# Tuning a minibinder against TsaE

TsaE is a bacterial protein that helps make threonylcarbamoyladenosine, a tRNA modification. The site considered here consisted of a beta strand, the loop leading into it and a neighboring helical patch.

Target sequence: MPEVVVSHSAEETRSLGRSLAEHLVPGDLVAFRGNLGTGKTCMIQGVCEGLQVRDVVNSPTFIIINHYEGRLGERDVPVYHFDLYRLTGAKEELEGIGGPEFFSGDGICLVEWADRAWEQLPSPRWEVDLQHSGEAGRRVSWRWTGALKED

Starting binder, 90 residues: MSPEELFRRYLREQGVTDLSLYRIVFGIPLEEGEVAIVTSEEGGEQRIRVFHLDAEREEAVEVAEAKSFREAKRIARELAKELKREERRR

In silico complex, binder last:
Amino acid sequence: MPEVVVSHSAEETRSLGRSLAEHLVPGDLVAFRGNLGTGKTCMIQGVCEGLQVRDVVNSPTFIIINHYEGRLGERDVPVYHFDLYRLTGAKEELEGIGGPEFFSGDGICLVEWADRAWEQLPSPRWEVDLQHSGEAGRRVSWRWTGALKED
Amino acid sequence: MSPEELFRRYLREQGVTDLSLYRIVFGIPLEEGEVAIVTSEEGGEQRIRVFHLDAEREEAVEVAEAKSFREAKRIARELAKELKREERRR
């Protein structure tokens, strides 16, 4: 079921990220889209907190994929943080940077600017939309795109 | 010096004039640097290489060339584990 929440601060957006992390399992991909300044990185920081990542989490700017060490319970789980901002959307571009090797792997993928390669990302997946809501607020929603997510 | 600056300096020192042919596609952060997978396009062929971008020594060191992203990922993860253990021992 889609959930839409309005966030009024960076702390609320991070908290939404921590909540989303509770639904993630190894192999999941979370595709984030939203214009500049809508809190994608902030929410990803929250997801990483929920996954017990201790690394400093910033939006990658030159490096396309950052690897963080996360945990789910007592299991180590790699977290792959993608920033697709610099991709042009050209056919085969995502494959050319080795993206599929990370999608079908043992970790959790968090993809910023996912709309730069939307149709090339695996399904089923989590999709997160962030939009401005008034001057200071953010409208945040997420959904699982498969038939059923066991829960 | 950031891993990006170290790598760009390395390329210039190697005589590379077109930096756009090189991309850091994957990184594992360290306390003092990064383990990186770099791709390059020369003569129509893609090369996949693993680097240690050492911020402490201010050096970029090519550690391996891989035949696939799977191999590069494995090498990078193992190298990062080794380097992180060394960081903790200091």

All structures were computed, and every verdict on binding was predicted from the modeled interface rather than measured.

At the start, the binder's first strand paired with the target's strand through backbone hydrogen bonds to Ile65 and His67. Its first helix met target Phe62, and its second helix lay against the target's patch from Gly96 to Phe102. Each round applied mutations to the best design so far, always on the binder.

## Round 1: Glu34Trp/Phe69Lys

Glu34, on the binder's second strand, touched target Ile63, while Phe69, on the second helix, covered target Gly96, Ile97 and Gly98. Predicted binding was weaker with the pair replaced.

Trp34 still met Ile63, but Lys69 lost Gly98, and binder Gln46 lost its hydrogen bond to the Gly96 backbone. Glycines leave backbone exposed, which may suit a flat ring better than a flexible, charged chain, though either mutation could have been responsible.

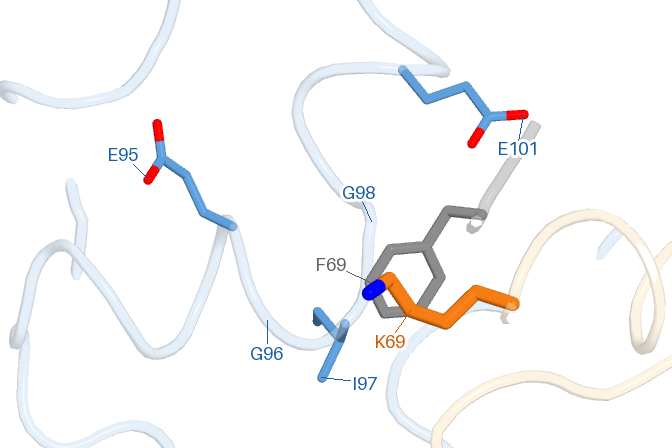
Phe69Lys near target Gly96, Ile97 and Gly98, with the old side chain gray, the new one orange and target residues blue. The close-ups each come from a single predicted structure, whose polar contacts are dashed; some don't hold up in repeat predictions, and the text doesn't count them.

## Round 2: Arg77Glu

On the second helix, Arg77 made a hydrogen bond to target Tyr80 and a salt bridge to target Asp106. Reversing its charge left predicted binding about the same, and the mutation was not kept.

Glu77 retained the bond to Tyr80 and touched target His67. The salt bridge was apparently dispensable, or the new contact made up for it.

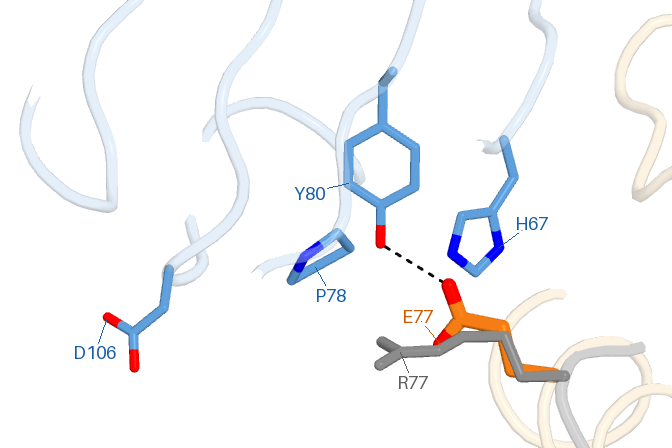
Arg77Glu with target His67, Tyr80 and Asp106.

## Round 3: Phe69Gln/Lys73Ile

Phe69 lay over the target's glycine patch. One helical turn along, Lys73 hydrogen-bonded to target Tyr80 and rested against Glu101 and Phe102. This variant was predicted to bind worse.

Gln69 only grazed the patch, Ile73 kept just Phe102, and the bond from binder Gln46 disappeared again. Poorer coverage of the helical patch was a plausible cause.

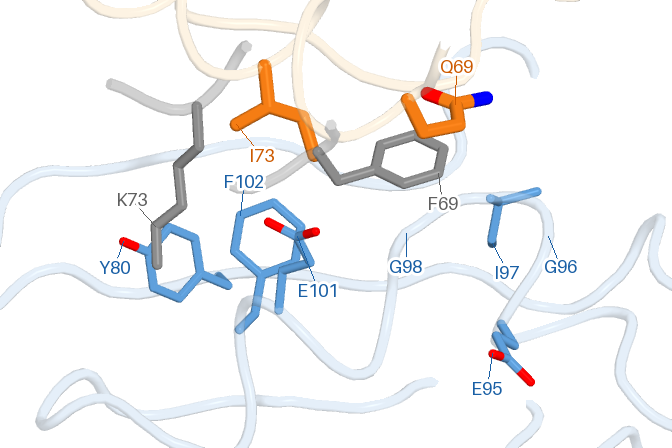
Phe69Gln/Lys73Ile beside target Tyr80, Ile97, Glu101 and Phe102.

## Round 4: Arg23His/Ile24Leu

In the first strand, Arg23 brushed target Ile64, Leu87, Glu93 and Ile97, while Ile24 sat against target Phe62 and Ile63. Together, the mutations were predicted to impair binding.

Leu24 kept the same partners, but His23 made no lasting contact. Losing arginine's reach, or isoleucine's preference for strands, may have mattered.

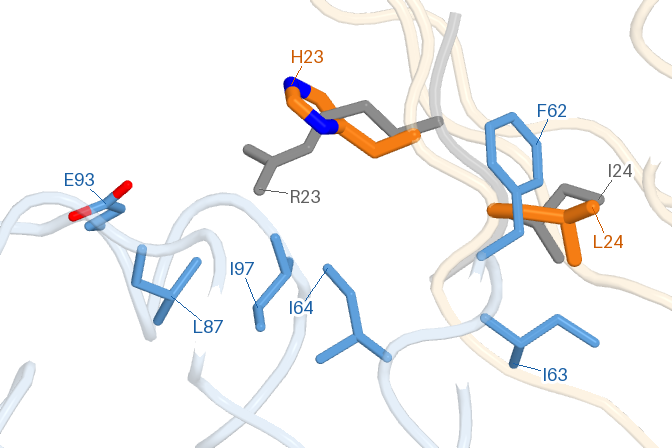
Arg23His/Ile24Leu with target Phe62, Ile63, Ile64 and Glu93.

## Round 5: Val25Phe/Lys84Arg

Val25, in the pairing strand, bonded backbone to backbone with target Ile65 and touched target Ile97. Lys84, on the second helix, formed a salt bridge with target Glu69. Predicted binding was far weaker after the double swap.

The binder could not be placed reliably, so its new contacts were unknown. Since arginine preserves lysine's charge, the bulky ring at position 25 seemed the likelier culprit.

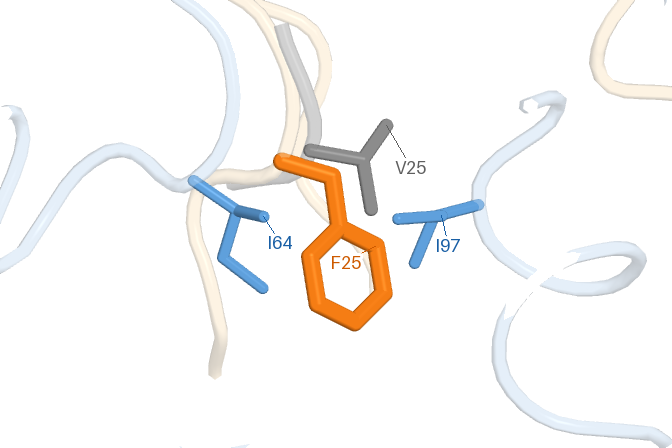
Val25Phe near target Ile64 and Ile97.

## Round 6: Val25Ile/Lys73Arg

Val25, next to target Ile97, gained one carbon, and Lys73, which met target Tyr80, Glu101 and Phe102, took a larger positive group. The design was predicted to bind worse.

Again the modeled placement was uncertain, and contacts could not explain why two conservative changes fared poorly.

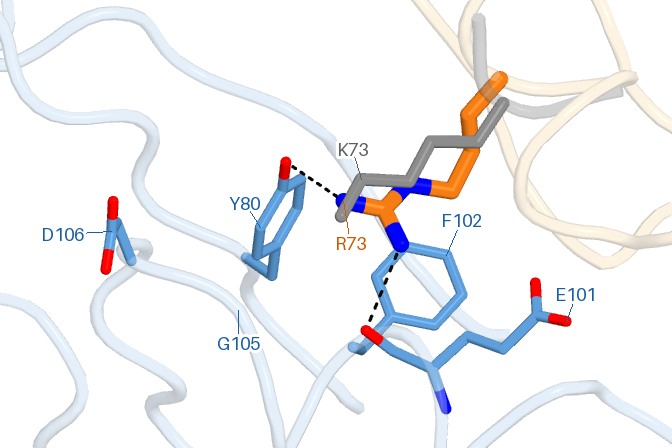
Lys73Arg with target Tyr80, Glu101, Phe102 and Asp106.

## Round 7: Glu4Arg

Glu4, on the first helix, leaned on target Phe62. With arginine there, predicted binding was weaker, leaving the starting binder as the best design so far.

Arg4 reached both Phe62 and target Ile63, while binder Glu34 lost its contact with Ile63. The longer side chain may have displaced a useful neighbor.

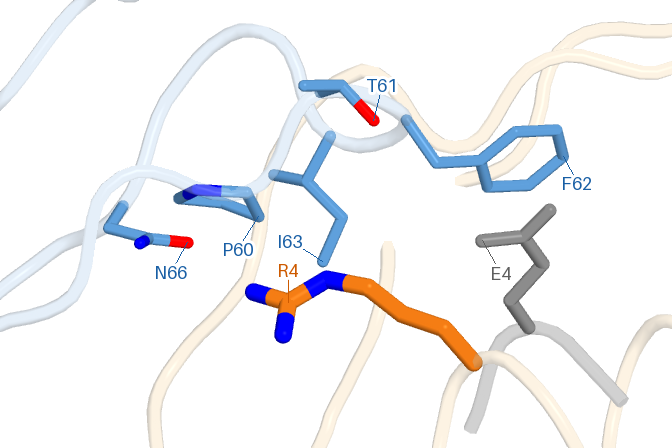
Glu4Arg beside target Phe62 and Ile63.

## Round 8: Lys73Phe/Arg77Ile

Lys73 and Arg77 both hydrogen-bonded to target Tyr80, and Arg77 also paired with target Asp106. Making both hydrophobic was predicted to improve binding, and this became the best design so far.

Phe73 lay against target Gly98, Glu101 and Phe102, while Ile77 skimmed target His67. Binder Pro29 also gained a contact with target Asp55. An aromatic ring beside Phe102 probably outweighed the lost polar bonds, which must compete with water, although neither mutation was tested alone.

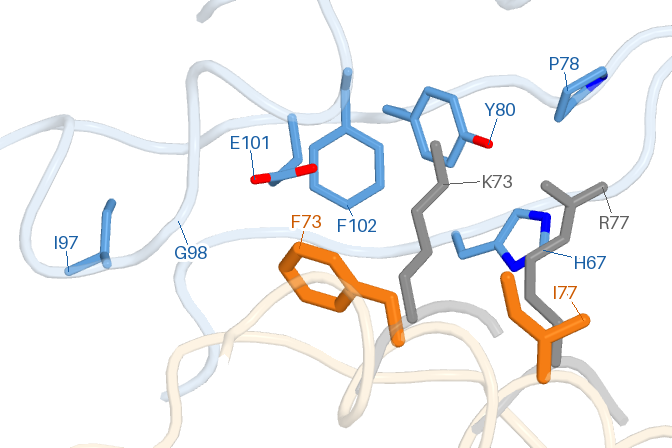
Lys73Phe/Arg77Ile among target His67, Tyr80, Gly98, Glu101 and Phe102.

## Round 9: Phe69Met

This time Phe69, still covering target Gly96, Ile97 and Gly98, changed by itself. Predicted binding became weaker.

Met69 held on to Ile97 and Gly98 but lost Gly96, and binder Gln46 lost its hydrogen bond there, as in the lysine and glutamine variants. Hydrophobicity alone seemed insufficient: the ring's shape probably helped seat this corner of the binder.

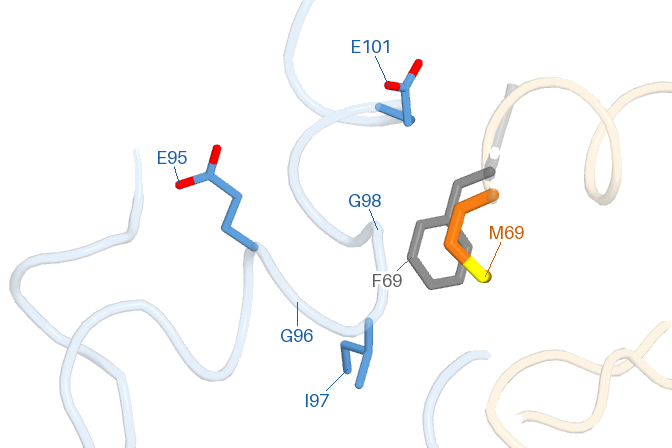
Phe69Met with target Gly96, Ile97 and Gly98.

## Round 10: Val25Ile

Val25, bonded to the backbone of target Ile65 and touching Ile97, was now the only residue mutated. The result was predicted to bind far worse.

Ile25 kept both interactions, so the contacts did not explain the drop. One inference, consistent with the phenylalanine variant, was that the paired strands left no room for anything larger than valine.

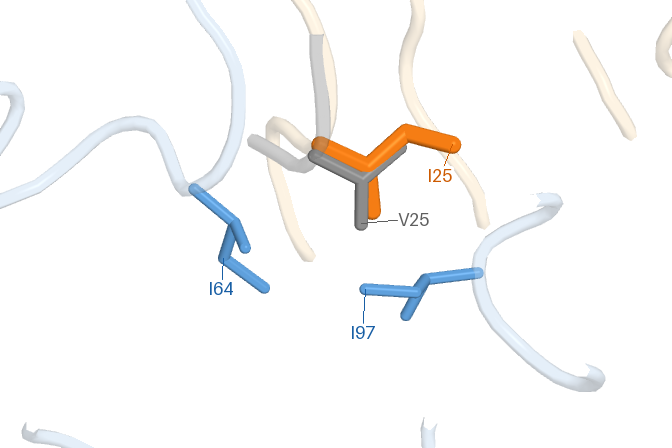
Val25Ile beside target Ile64 and Ile97.

## Round 11: Glu34Tyr

Glu34 placed a charged side chain against the target's nonpolar Ile63. Tyrosine made predicted binding stronger and was carried forward.

Tyr34 touched the same residue, and its ring plausibly offered a better surface for that hydrocarbon. Tryptophan had appeared here only alongside Phe69Lys, so round 1 was no clean test of an aromatic group.

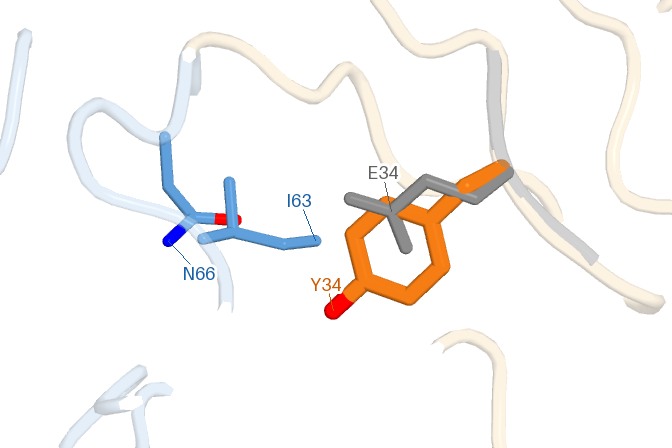
Glu34Tyr near target Ile63 and Asn66.

## Round 12: Phe26Trp/Phe73Met

Phe26, in the pairing strand, nestled among target Ile65, His67 and Phe102, while Phe73 met target Gly98, Glu101 and Phe102. Replacing both was predicted to impair binding.

Trp26 kept its partners. Met73 touched target Tyr80 and Phe102 but left Gly98 and Glu101, and a backbone hydrogen bond between binder Ile24 and target Ile64 was lost. The larger ring may have disturbed strand pairing, or methionine may have covered the helical patch less well.

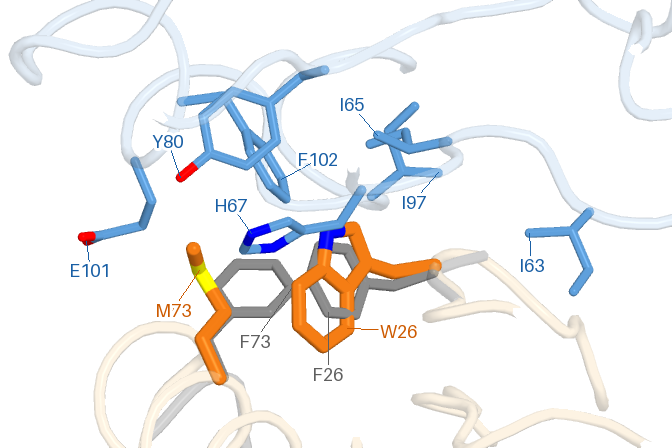
Phe26Trp/Phe73Met with target Ile65, His67, Tyr80 and Phe102.

## Round 13: Phe26Val/Tyr34Trp

Here Phe26, spanning target Ile65, His67 and Phe102, shrank, while Tyr34, against target Ile63, grew. Predicted binding was weaker than for the best design so far.

Val26 no longer reached His67, and Trp34 found no stable partner. Valine was probably too short and tryptophan perhaps too bulky to settle, though their effects could not be separated.

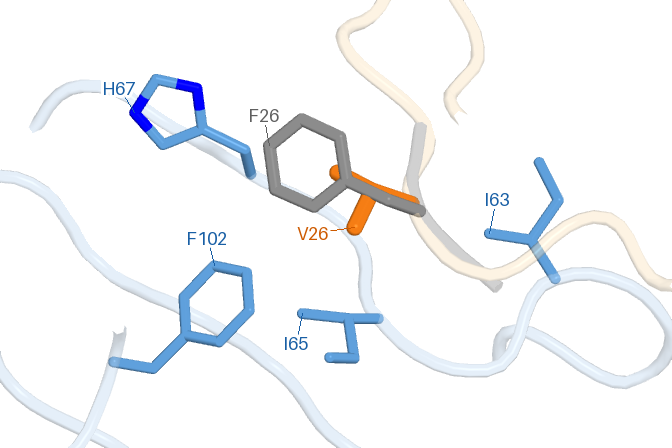
Phe26Val among target Ile65, His67 and Phe102.

## Round 14: Pro3Leu/Phe26Tyr

Pro3, on the first helix, touched target Phe62, and Phe26 met target Ile65, His67 and Phe102. The new pair was predicted to bind better, and both mutations were kept.

Leu3 stayed on Phe62. Tyr26 preserved the ring's contacts and added a hydrogen bond to His67. Gaining a polar bond without sacrificing packing was an appealing explanation, but leucine may also have contributed.

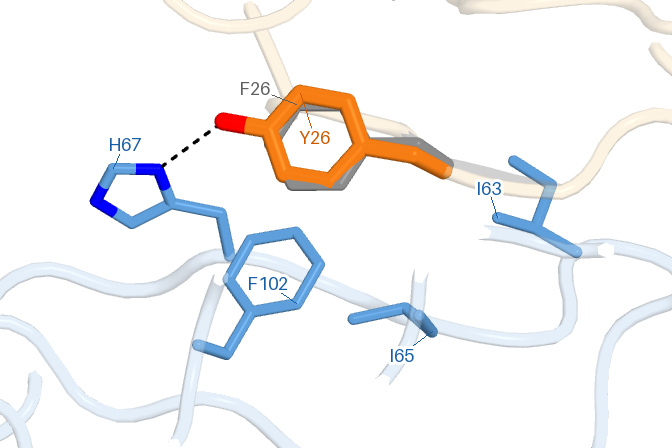
Phe26Tyr among target Ile65, His67 and Phe102.

## Round 15: Val25Ile/Tyr26Leu

Two strand neighbors changed: Val25, against target Ile97, and Tyr26, hydrogen-bonded to target His67. Predicted binding was far weaker, and neither mutation was kept.

Leu26 still touched target Ile65, His67 and Phe102 but lacked the hydrogen bond. Ile25 kept its contacts and even added a backbone bond to target Ile64. Given round 10, isoleucine probably accounted for much of the loss.

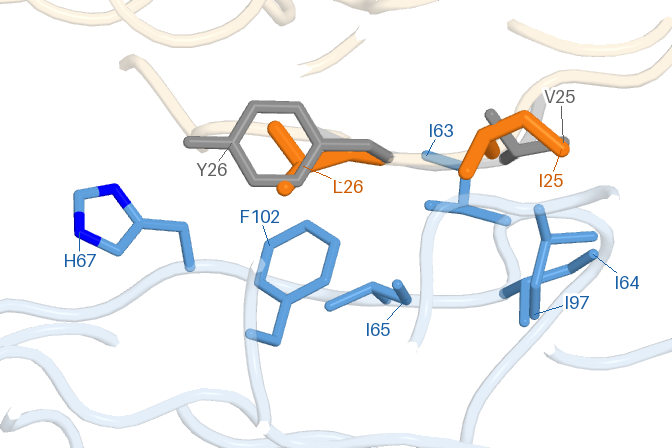
Val25Ile/Tyr26Leu with target Ile64, Ile65, His67, Ile97 and Phe102.

## The final design

The best design overall came from round 14 and carried Pro3Leu/Phe26Tyr/Glu34Tyr/Lys73Phe/Arg77Ile. It was predicted to bind far better than the start, with a confidently modeled interface.

Final sequence: MSLEELFRRYLREQGVTDLSLYRIVYGIPLEEGYVAIVTSEEGGEQRIRVFHLDAEREEAVEVAEAKSFREAFRIAIELAKELKREERRR

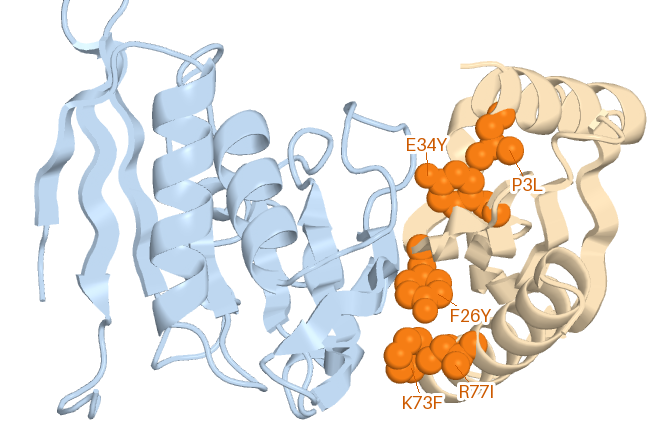
The final complex, with the target pale blue, the binder pale orange and side chains that differ from the start as orange spheres.

## What TsaE wants from a binder

The predictions favored a paired strand flanked by aromatic rings. Binder residues 24 to 27 supplied backbone bonds to target Ile64, Ile65 and His67. Within that strand, they favored a compact valine at 25 and a single ring at 26, where tyrosine could also hydrogen-bond to His67.

On the second helix, the preferred design had phenylalanine at 69, over target Gly96 to Gly98, and at 73, against target Phe102. Tyrosine at 34 suited target Ile63. Binder Leu3 and Ile77 added nonpolar surface, though they arrived with Tyr26 and Phe73 respectively, so credit within each pair remained shared.

The predictions argued most strongly against enlarging Val25, and also against replacing Phe69 or putting arginine at 4. Tryptophan at 26 or 34 appeared only in designs predicted to bind worse, while the salt bridge from position 77 seemed expendable.